Biochemist: What surface does this minibinder cover on its target, citrate lyase acyl carrier protein?

The target sequence is: MEIKKPALAGTLESSDCIVSVEPSMDNTIEINLTSTVKKQFGNEIIKVAKETLKNLGVNSVVMEINDKGALNCVIEARIEAAVCRASEINEFDWGNYKCQD

The starting binder is: GPSWYSKSISKIIKKVAEEYPDKMEDLIDRAAKKTGSKKAYKLFKKAFDEGPEALAKLVQKAAANGPPADKKFGLLLFRKIVFFHALQ

Computed backbone of the complex, before any changes:
């Protein structure tokens, strides 16, 4: 999927996150993480974000994640929603995604 | 870890179940197809038929502390719910 415009998904409530994405000017993946659990789970959150972007076929993005202790599946869903909005895709089969522990 | 019992999680589940009941049933059916668990399907379908509050409580309880099959189903279903909600 191609990131065509800025978009966001999520909330800053407890156990949730807000994810924003925008086009990258240099065809790279940049992920900026703010998290209340960054010291303990920051590396895991970055891995989840990278895997989600890989599964979506996104190779060029600037992503910000502001996490308030969200579960991995919530983080994945918010990234997917933000990417879907930013890609202007109207047809996508989300039913085939695997849930990761 | 993160708290599955937050008001934010409950509110999202109830809102989708109340405003889009046919879609919620479709999401439950898709989760059943993906996991292959007939037992979890029957449990979640029963909670759906009881109403949005019952479904929200089941998803939160199953994902937090449920048996492995129910936990897997609950996690997958919630991910589908959050994604659908974010697109509205």
């Amino acid at each position: 999927m191609e990131i065509k415009k800025p978009a966001l998904a999520g909330t800053l409530e407890s156990s949730d996150c807000i994810v924003s994405v925008e086009p990258s000017m240099d065809n790279t993946i940049e992920i900026n993480l703010t998290s209340t659990v960054k010291k303990q789970f920051g590396n895991e959150i970055i891995k989840v974000a990278k895997e989600t972007l890989k599964n979506l076929g996104v190779n060029s993005v600037v992503m910000e994640i502001n996490d308030k202790g969200a579960l991995n599946c919530v983080i994945e869903a918010r990234i997917e929603a933000a990417v879907c909005r930013a890609s202007e895709i109207n047809e996508f089969d989300w039913g085939n995604y695997k849930c990761q522990d | 870890g993160p708290s599955w019992y937050s008001k934010s999680i409950s509110k999202i589940i109830k809102k989708v179940a109340e405003e889009y009941p046919d879609k919620m049933e479709d999401l439950i059916d898709r989760a059943a197809k993906k996991t292959g668990s007939k037992k979890a399907y029957k449990l979640f379908k029963k909670a759906f038929d009881e109403g949005p509050e019952a479904l929200a409580k089941l998803v939160q309880k199953a994902a937090a502390n449920g048996p492995p099959a129910d936990k897997k189903f609950g996690l997958l279903l919630f991910r589908k719910i959050v994604f659908f909600h974010a697109l509205q």

Structural biologist: It covers a largely helical surface, with neighbouring loops and a bit of strand, where hydrophobic and acidic side chains mingle. All structures and binding effects here are model predictions, and experiments might show something different.

Biochemist: Does alanine in place of Leu76 strengthen the binder's hold on the target?

Structural biologist: No, predicted binding gets weaker. The swap shortens a side chain in binder helix 5, but neither version has a reliable placement on the target, so contacts cannot explain the loss.

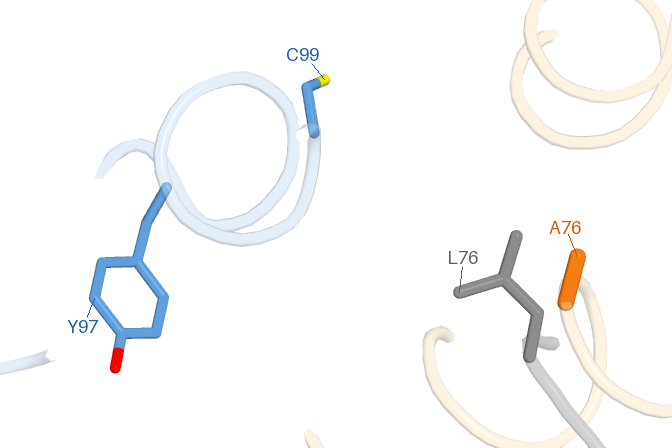
Alanine (orange) in place of binder Leu76 (gray), with target Tyr97 and Cys99 in blue. Throughout, dashed lines are the polar contacts of just the one model drawn; only those that persist from model to model count as bonds in the text.

Biochemist: How would you rate valine in place of Phe83: helps, hurts or neutral?

Structural biologist: It is predicted to help. The binder now takes up a well-defined position, with Val83 in helix 5 resting against target Glu80 and Phe92. Perhaps the phenylalanine ring is too bulky there. This mutant becomes the parent sequence, the one that further swaps are made in and compared with.

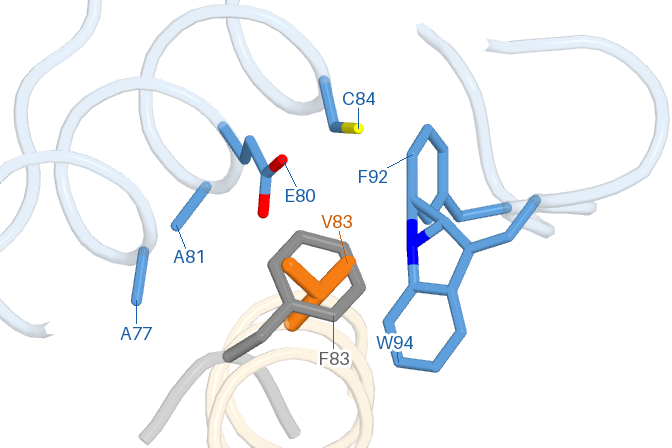
Valine in place of binder Phe83, with target Ala77, Glu80, Ala81, Cys84, Phe92 and Trp94.

Biochemist: What's the outcome of tyrosine in place of Trp4 together with leucine in place of Phe78?

Structural biologist: A predicted improvement, and both swaps are kept. In the binder's opening loop, Tyr4 lies against target Leu71, which tryptophan only grazes. In helix 5, Leu78 keeps phenylalanine's contact with target Cys73 but gives up Val74 and Ala77. Binder Ser3 also gains a backbone hydrogen bond to target Ser15, and binder Lys80 a salt bridge to target Glu80. Smaller side chains may seat the binder better, though neither swap can be credited alone.

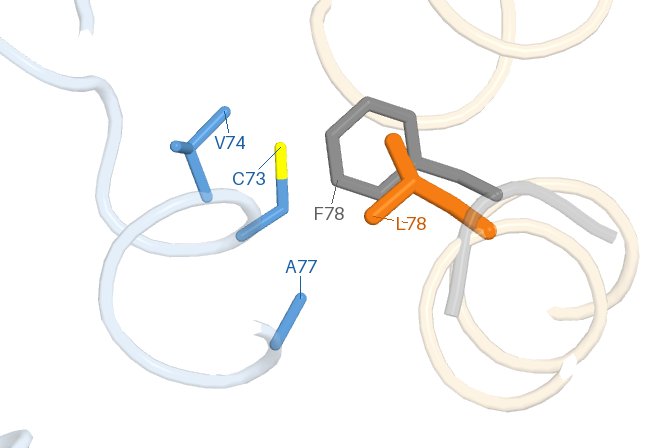
Leucine in place of binder Phe78, with target Cys73, Val74 and Ala77.

Biochemist: Do asparagine in place of Ser8 and arginine in place of Lys80 push affinity up or down?

Structural biologist: Neither direction, in the predictions. Asn8 in helix 1 preserves serine's hydrogen bond to target Asp16 and also touches Glu13. Arg80 pairs with target Asp101 instead of Glu80, and binder Ser3 loses its backbone hydrogen bond. These look like even trades, and neither swap is kept.

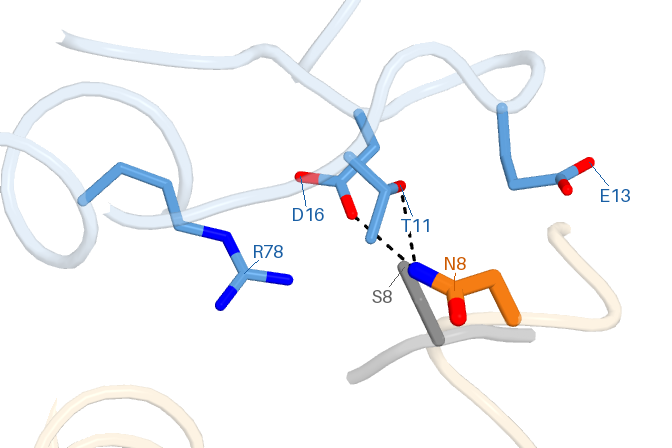
Asparagine in place of binder Ser8, with target Thr11, Glu13, Asp16 and Arg78.

Biochemist: Is arginine in place of Lys11 harmful or helpful?

Structural biologist: Helpful, as modelled. This helix 1 lysine has no lasting contact with the target, whereas arginine forms a salt bridge with target Glu13. Both are positive, so arginine's reach and broad charged end probably make the difference. Binder Lys72 also meets target Asp101. Arg11 joins the parent sequence.

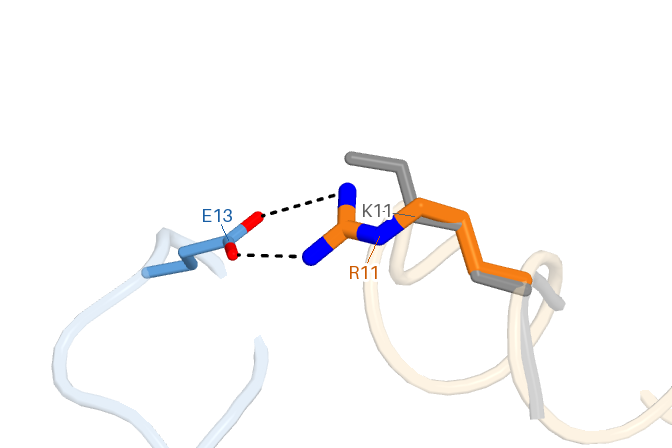
Arginine in place of binder Lys11, with target Glu13.

Biochemist: Does methionine in place of Lys80 make the binder stick better?

Structural biologist: No, predicted binding stays roughly where it is. Lysine pairs with target Glu80 and leans on Phe92 and Trp94, while methionine lies against Trp94 and Tyr97. New hydrophobic contacts may offset the lost salt bridge. Lys80 stays.

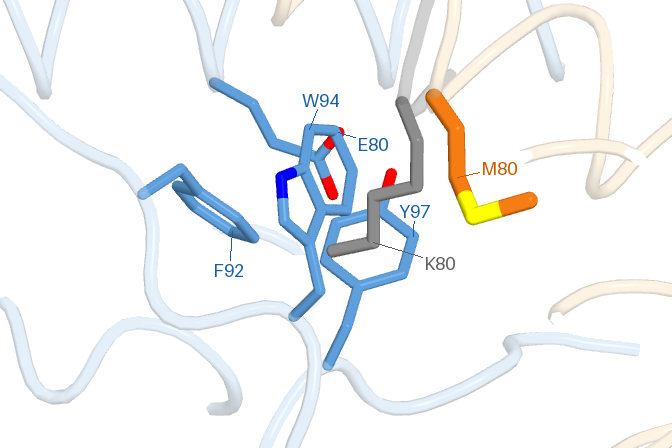
Methionine in place of binder Lys80, with target Glu80, Phe92, Trp94 and Tyr97.

Biochemist: Do leucine in place of Val82 and arginine in place of Val83 strengthen the hold?

Structural biologist: No, computed binding gets far weaker. Leu82 keeps target Ala77 and adds Val74. Arg83 leaves target Phe92, forms a salt bridge with Glu80 and reaches Trp94, Cys99 and Gln100. But the binder shifts and loses contacts elsewhere, suggesting that one or both larger side chains disturb the seating of helix 5.

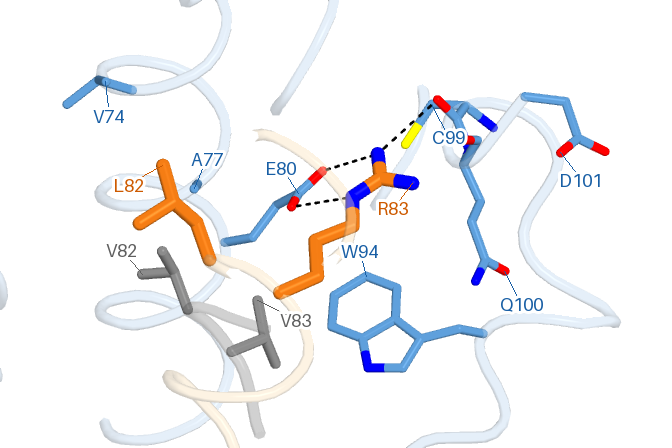
Leucine in place of binder Val82 and arginine in place of Val83, with target residues including Val74, Ala77, Glu80 and Trp94.

Biochemist: How does leucine in place of Ile12 rate?

Structural biologist: Neutral, by prediction. Either side chain on helix 1 only brushes target Arg78. Binder Ser8 gains a hydrogen bond to target Thr11 while binder Lys80 loses its salt bridge, so changes elsewhere may cancel. Ile12 stays.

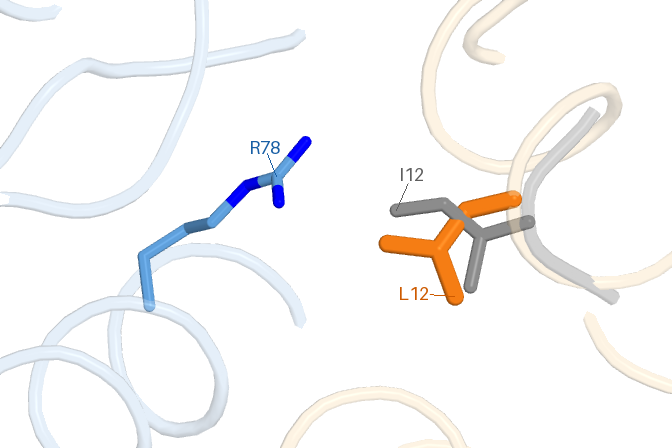
Leucine in place of binder Ile12, with target Arg78.

Biochemist: What's the outcome of lysine in place of Ser8?

Structural biologist: A large predicted reduction. Serine hydrogen-bonds to target Asp16, but with lysine the binder has no dependable placement. Since asparagine is tolerated in the earlier double mutant, I suspect this spot suits a compact polar group, and lysine is too long despite the nearby acids.

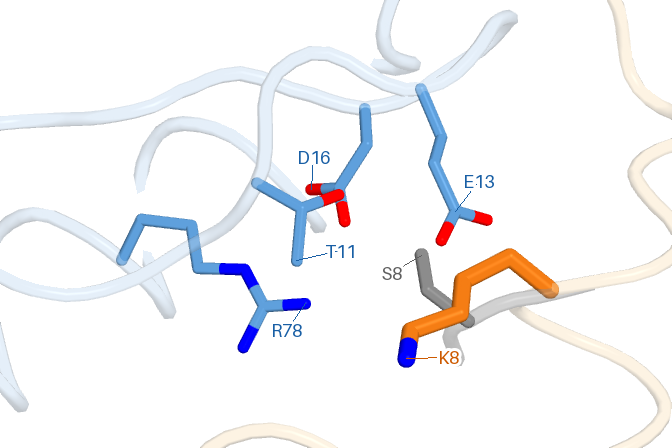
Lysine in place of binder Ser8, with target Thr11, Glu13, Asp16 and Arg78.

Biochemist: Does aspartate in place of Ile9 move affinity up or down?

Structural biologist: Down, as computed. Isoleucine in helix 1 sits against target Val74, while aspartate hardly reaches Val74 or Leu71. A charged group is probably a poor partner for that hydrophobic patch.

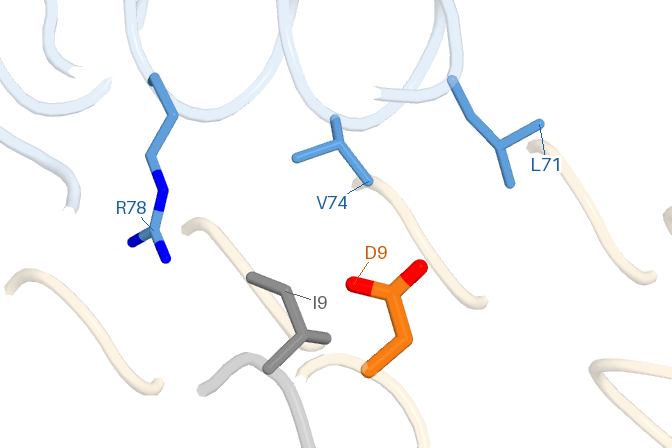
Aspartate in place of binder Ile9, with target Leu71, Val74 and Arg78.

Biochemist: Is arginine in place of Ser6 harmful or helpful?

Structural biologist: Very harmful, the predictions say. Either residue in this loop touches target Ser15, but with arginine, binder Ser8 loses its hydrogen bond to target Asp16 and finds other partners, and binder Ile9 leaves target Val74. The long side chain may displace its neighbours.

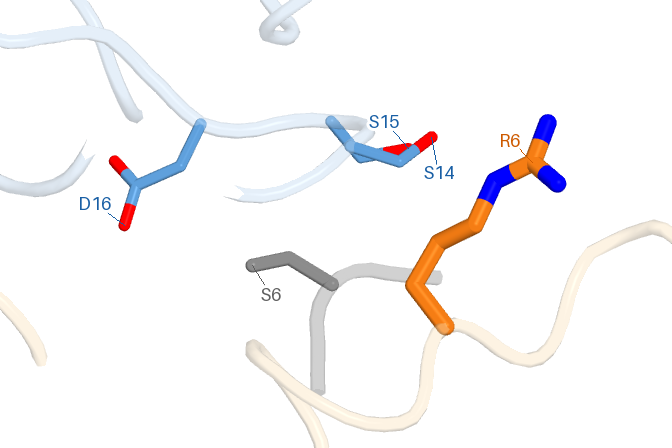
Arginine in place of binder Ser6, with target Ser14, Ser15 and Asp16.

Biochemist: Does the binder stick better with valine in place of Arg79 and tyrosine in place of Val83?

Structural biologist: No, modelled binding is far worse. In the parent sequence, Arg79 on helix 5 forms salt bridges with target Glu76 and Glu80, and binder Val83 fits against target Glu80 and Phe92. The mutant cannot be placed reliably. Lost charge pairing, added bulk or both could be responsible.

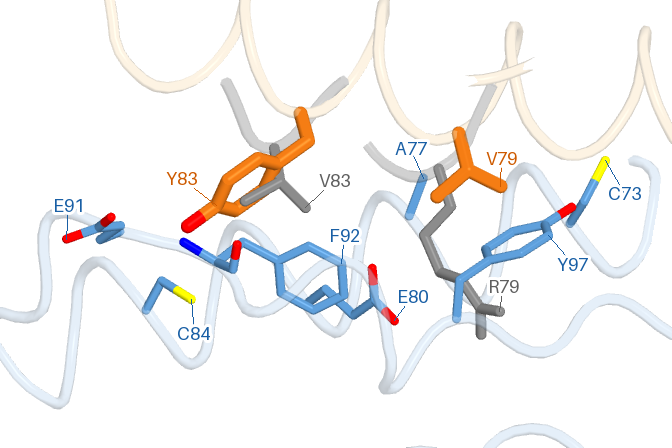
Valine in place of binder Arg79 and tyrosine in place of Val83, with target residues including Cys73, Ala77, Glu80 and Phe92.

Biochemist: Does asparagine in place of Ser6 strengthen the hold?

Structural biologist: No, predicted binding gets much weaker. Where serine rests against target Ser15, asparagine hydrogen-bonds to its backbone and touches target Asp16, so local contacts don't explain the drop. Farther off, binder Arg30 and Leu76 lose target Trp94, and binder Lys72 loses target Asp101.

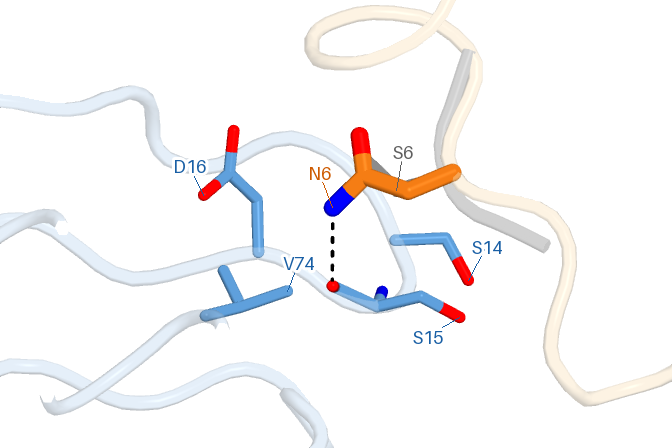
Asparagine in place of binder Ser6, with target Ser14, Ser15, Asp16 and Val74.

Biochemist: How would you rate leucine in place of Tyr5?

Structural biologist: It hurts badly in the predictions. This loop tyrosine only skims target Ser15, and leucine skims Ser15, Leu71 and Val74. Yet neighbouring contacts rearrange, with binder Ser6 taking over from Ser8 in bonding to target Asp16. The ring may help shape the binder's loop.

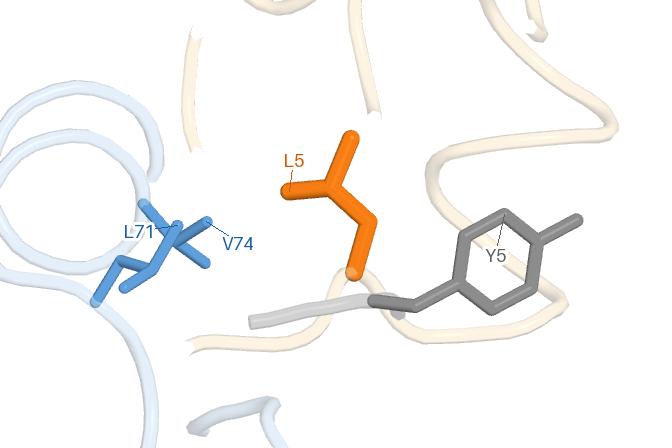
Leucine in place of binder Tyr5, with target Leu71 and Val74.

Biochemist: What's the outcome of tyrosine in place of Ser6?

Structural biologist: A large reduction in expected binding. Tyrosine makes less contact with target Ser15 than serine does, and binder Ser8 loses its bond to target Asp16. Arginine, asparagine and tyrosine differ chemically but are all bigger than serine, which suggests a size limit.

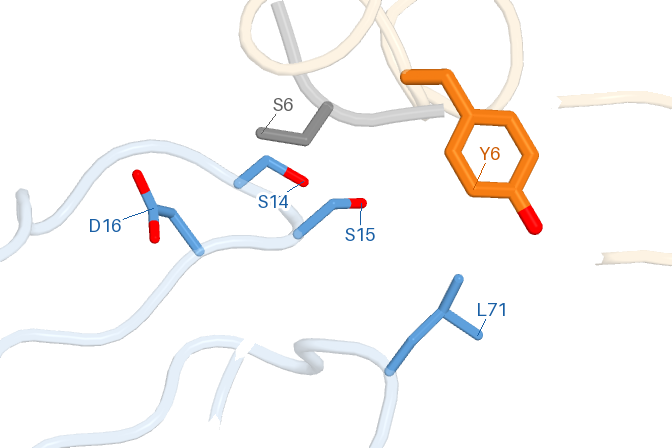
Tyrosine in place of binder Ser6, with target Ser14, Ser15, Asp16 and Leu71.

Biochemist: Does phenylalanine in place of Arg79 push affinity up or down?

Structural biologist: Down, as modelled. The ring keeps contact with target Glu76 and Ala77 and adds Cys73 and Tyr97, but cannot make arginine's salt bridges to Glu76 and Glu80. Binder Lys80 loses its salt bridge too. Extra packing apparently cannot replace positive charge here.

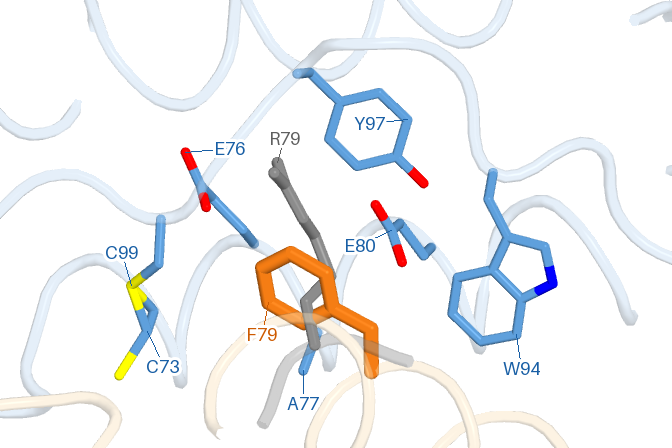
Phenylalanine in place of binder Arg79, with target residues including Cys73, Glu76, Ala77, Glu80 and Tyr97.

Biochemist: Is alanine in place of Leu75 harmful or helpful?

Structural biologist: Very helpful, by prediction, and it joins the parent sequence. Both side chains touch target Cys73, but the smaller one may let helix 5 settle closer. Binder Ala64 now meets target Leu71, binder Leu78 meets target Val74, and binder Ser8 hydrogen-bonds to target Thr11, although some contacts with target Trp94 and Asp101 go.

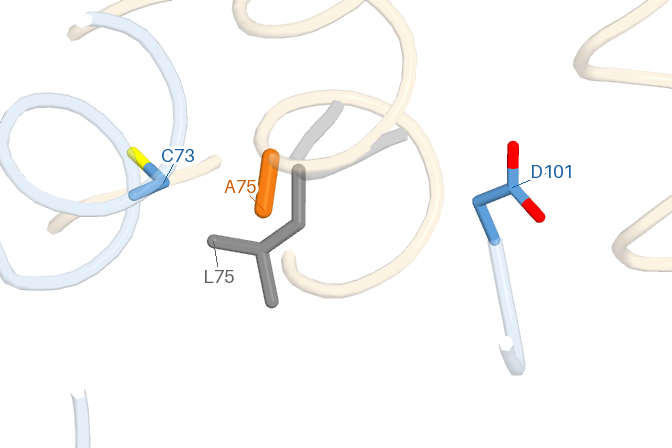
Alanine in place of binder Leu75, with target Cys73 and Asp101.

Biochemist: Which mutant is best overall?

Structural biologist: That one, which carries Tyr4, Arg11, Ala75, Leu78 and Val83. It is predicted to bind far better than the starting binder, with a confidently modelled interface.

Its sequence is: GPSYYSKSISRIIKKVAEEYPDKMEDLIDRAAKKTGSKKAYKLFKKAFDEGPEALAKLVQKAAANGPPADKKFGALLLRKIVVFHALQ

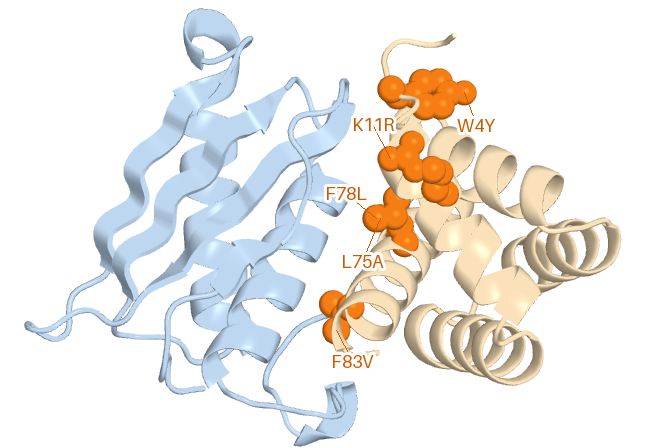
The final complex, with the target pale blue, the binder pale orange and side chains that differ from the start as orange spheres.

Biochemist: So what does this target want from a binder?

Structural biologist: The predictions favor compact hydrophobic side chains along binder helix 5: Ala75 and Leu78 at target Cys73, Val82 at target Ala77, and Val83 at target Phe92 and Trp94. Binder Ala86 and Leu87 extend that surface, while Tyr4 and Ile9 cover target Leu71 and Val74. They also favor arginines at binder positions 11 and 79, facing target Glu13 and Glu80, and small polar residues at 6 and 8, where serines meet target Ser15 and Asp16. Binder positions 12 and 80 seem more forgiving.

In the binder, the predictions argue against enlarging Ser6, putting lysine at 8 or aspartate at 9, trading Tyr5 for leucine, removing the charge of Arg79, and bulk at 75 or 83. Trimming is no general rule, though, since alanine in place of Leu76 weakens predicted binding in the starting sequence.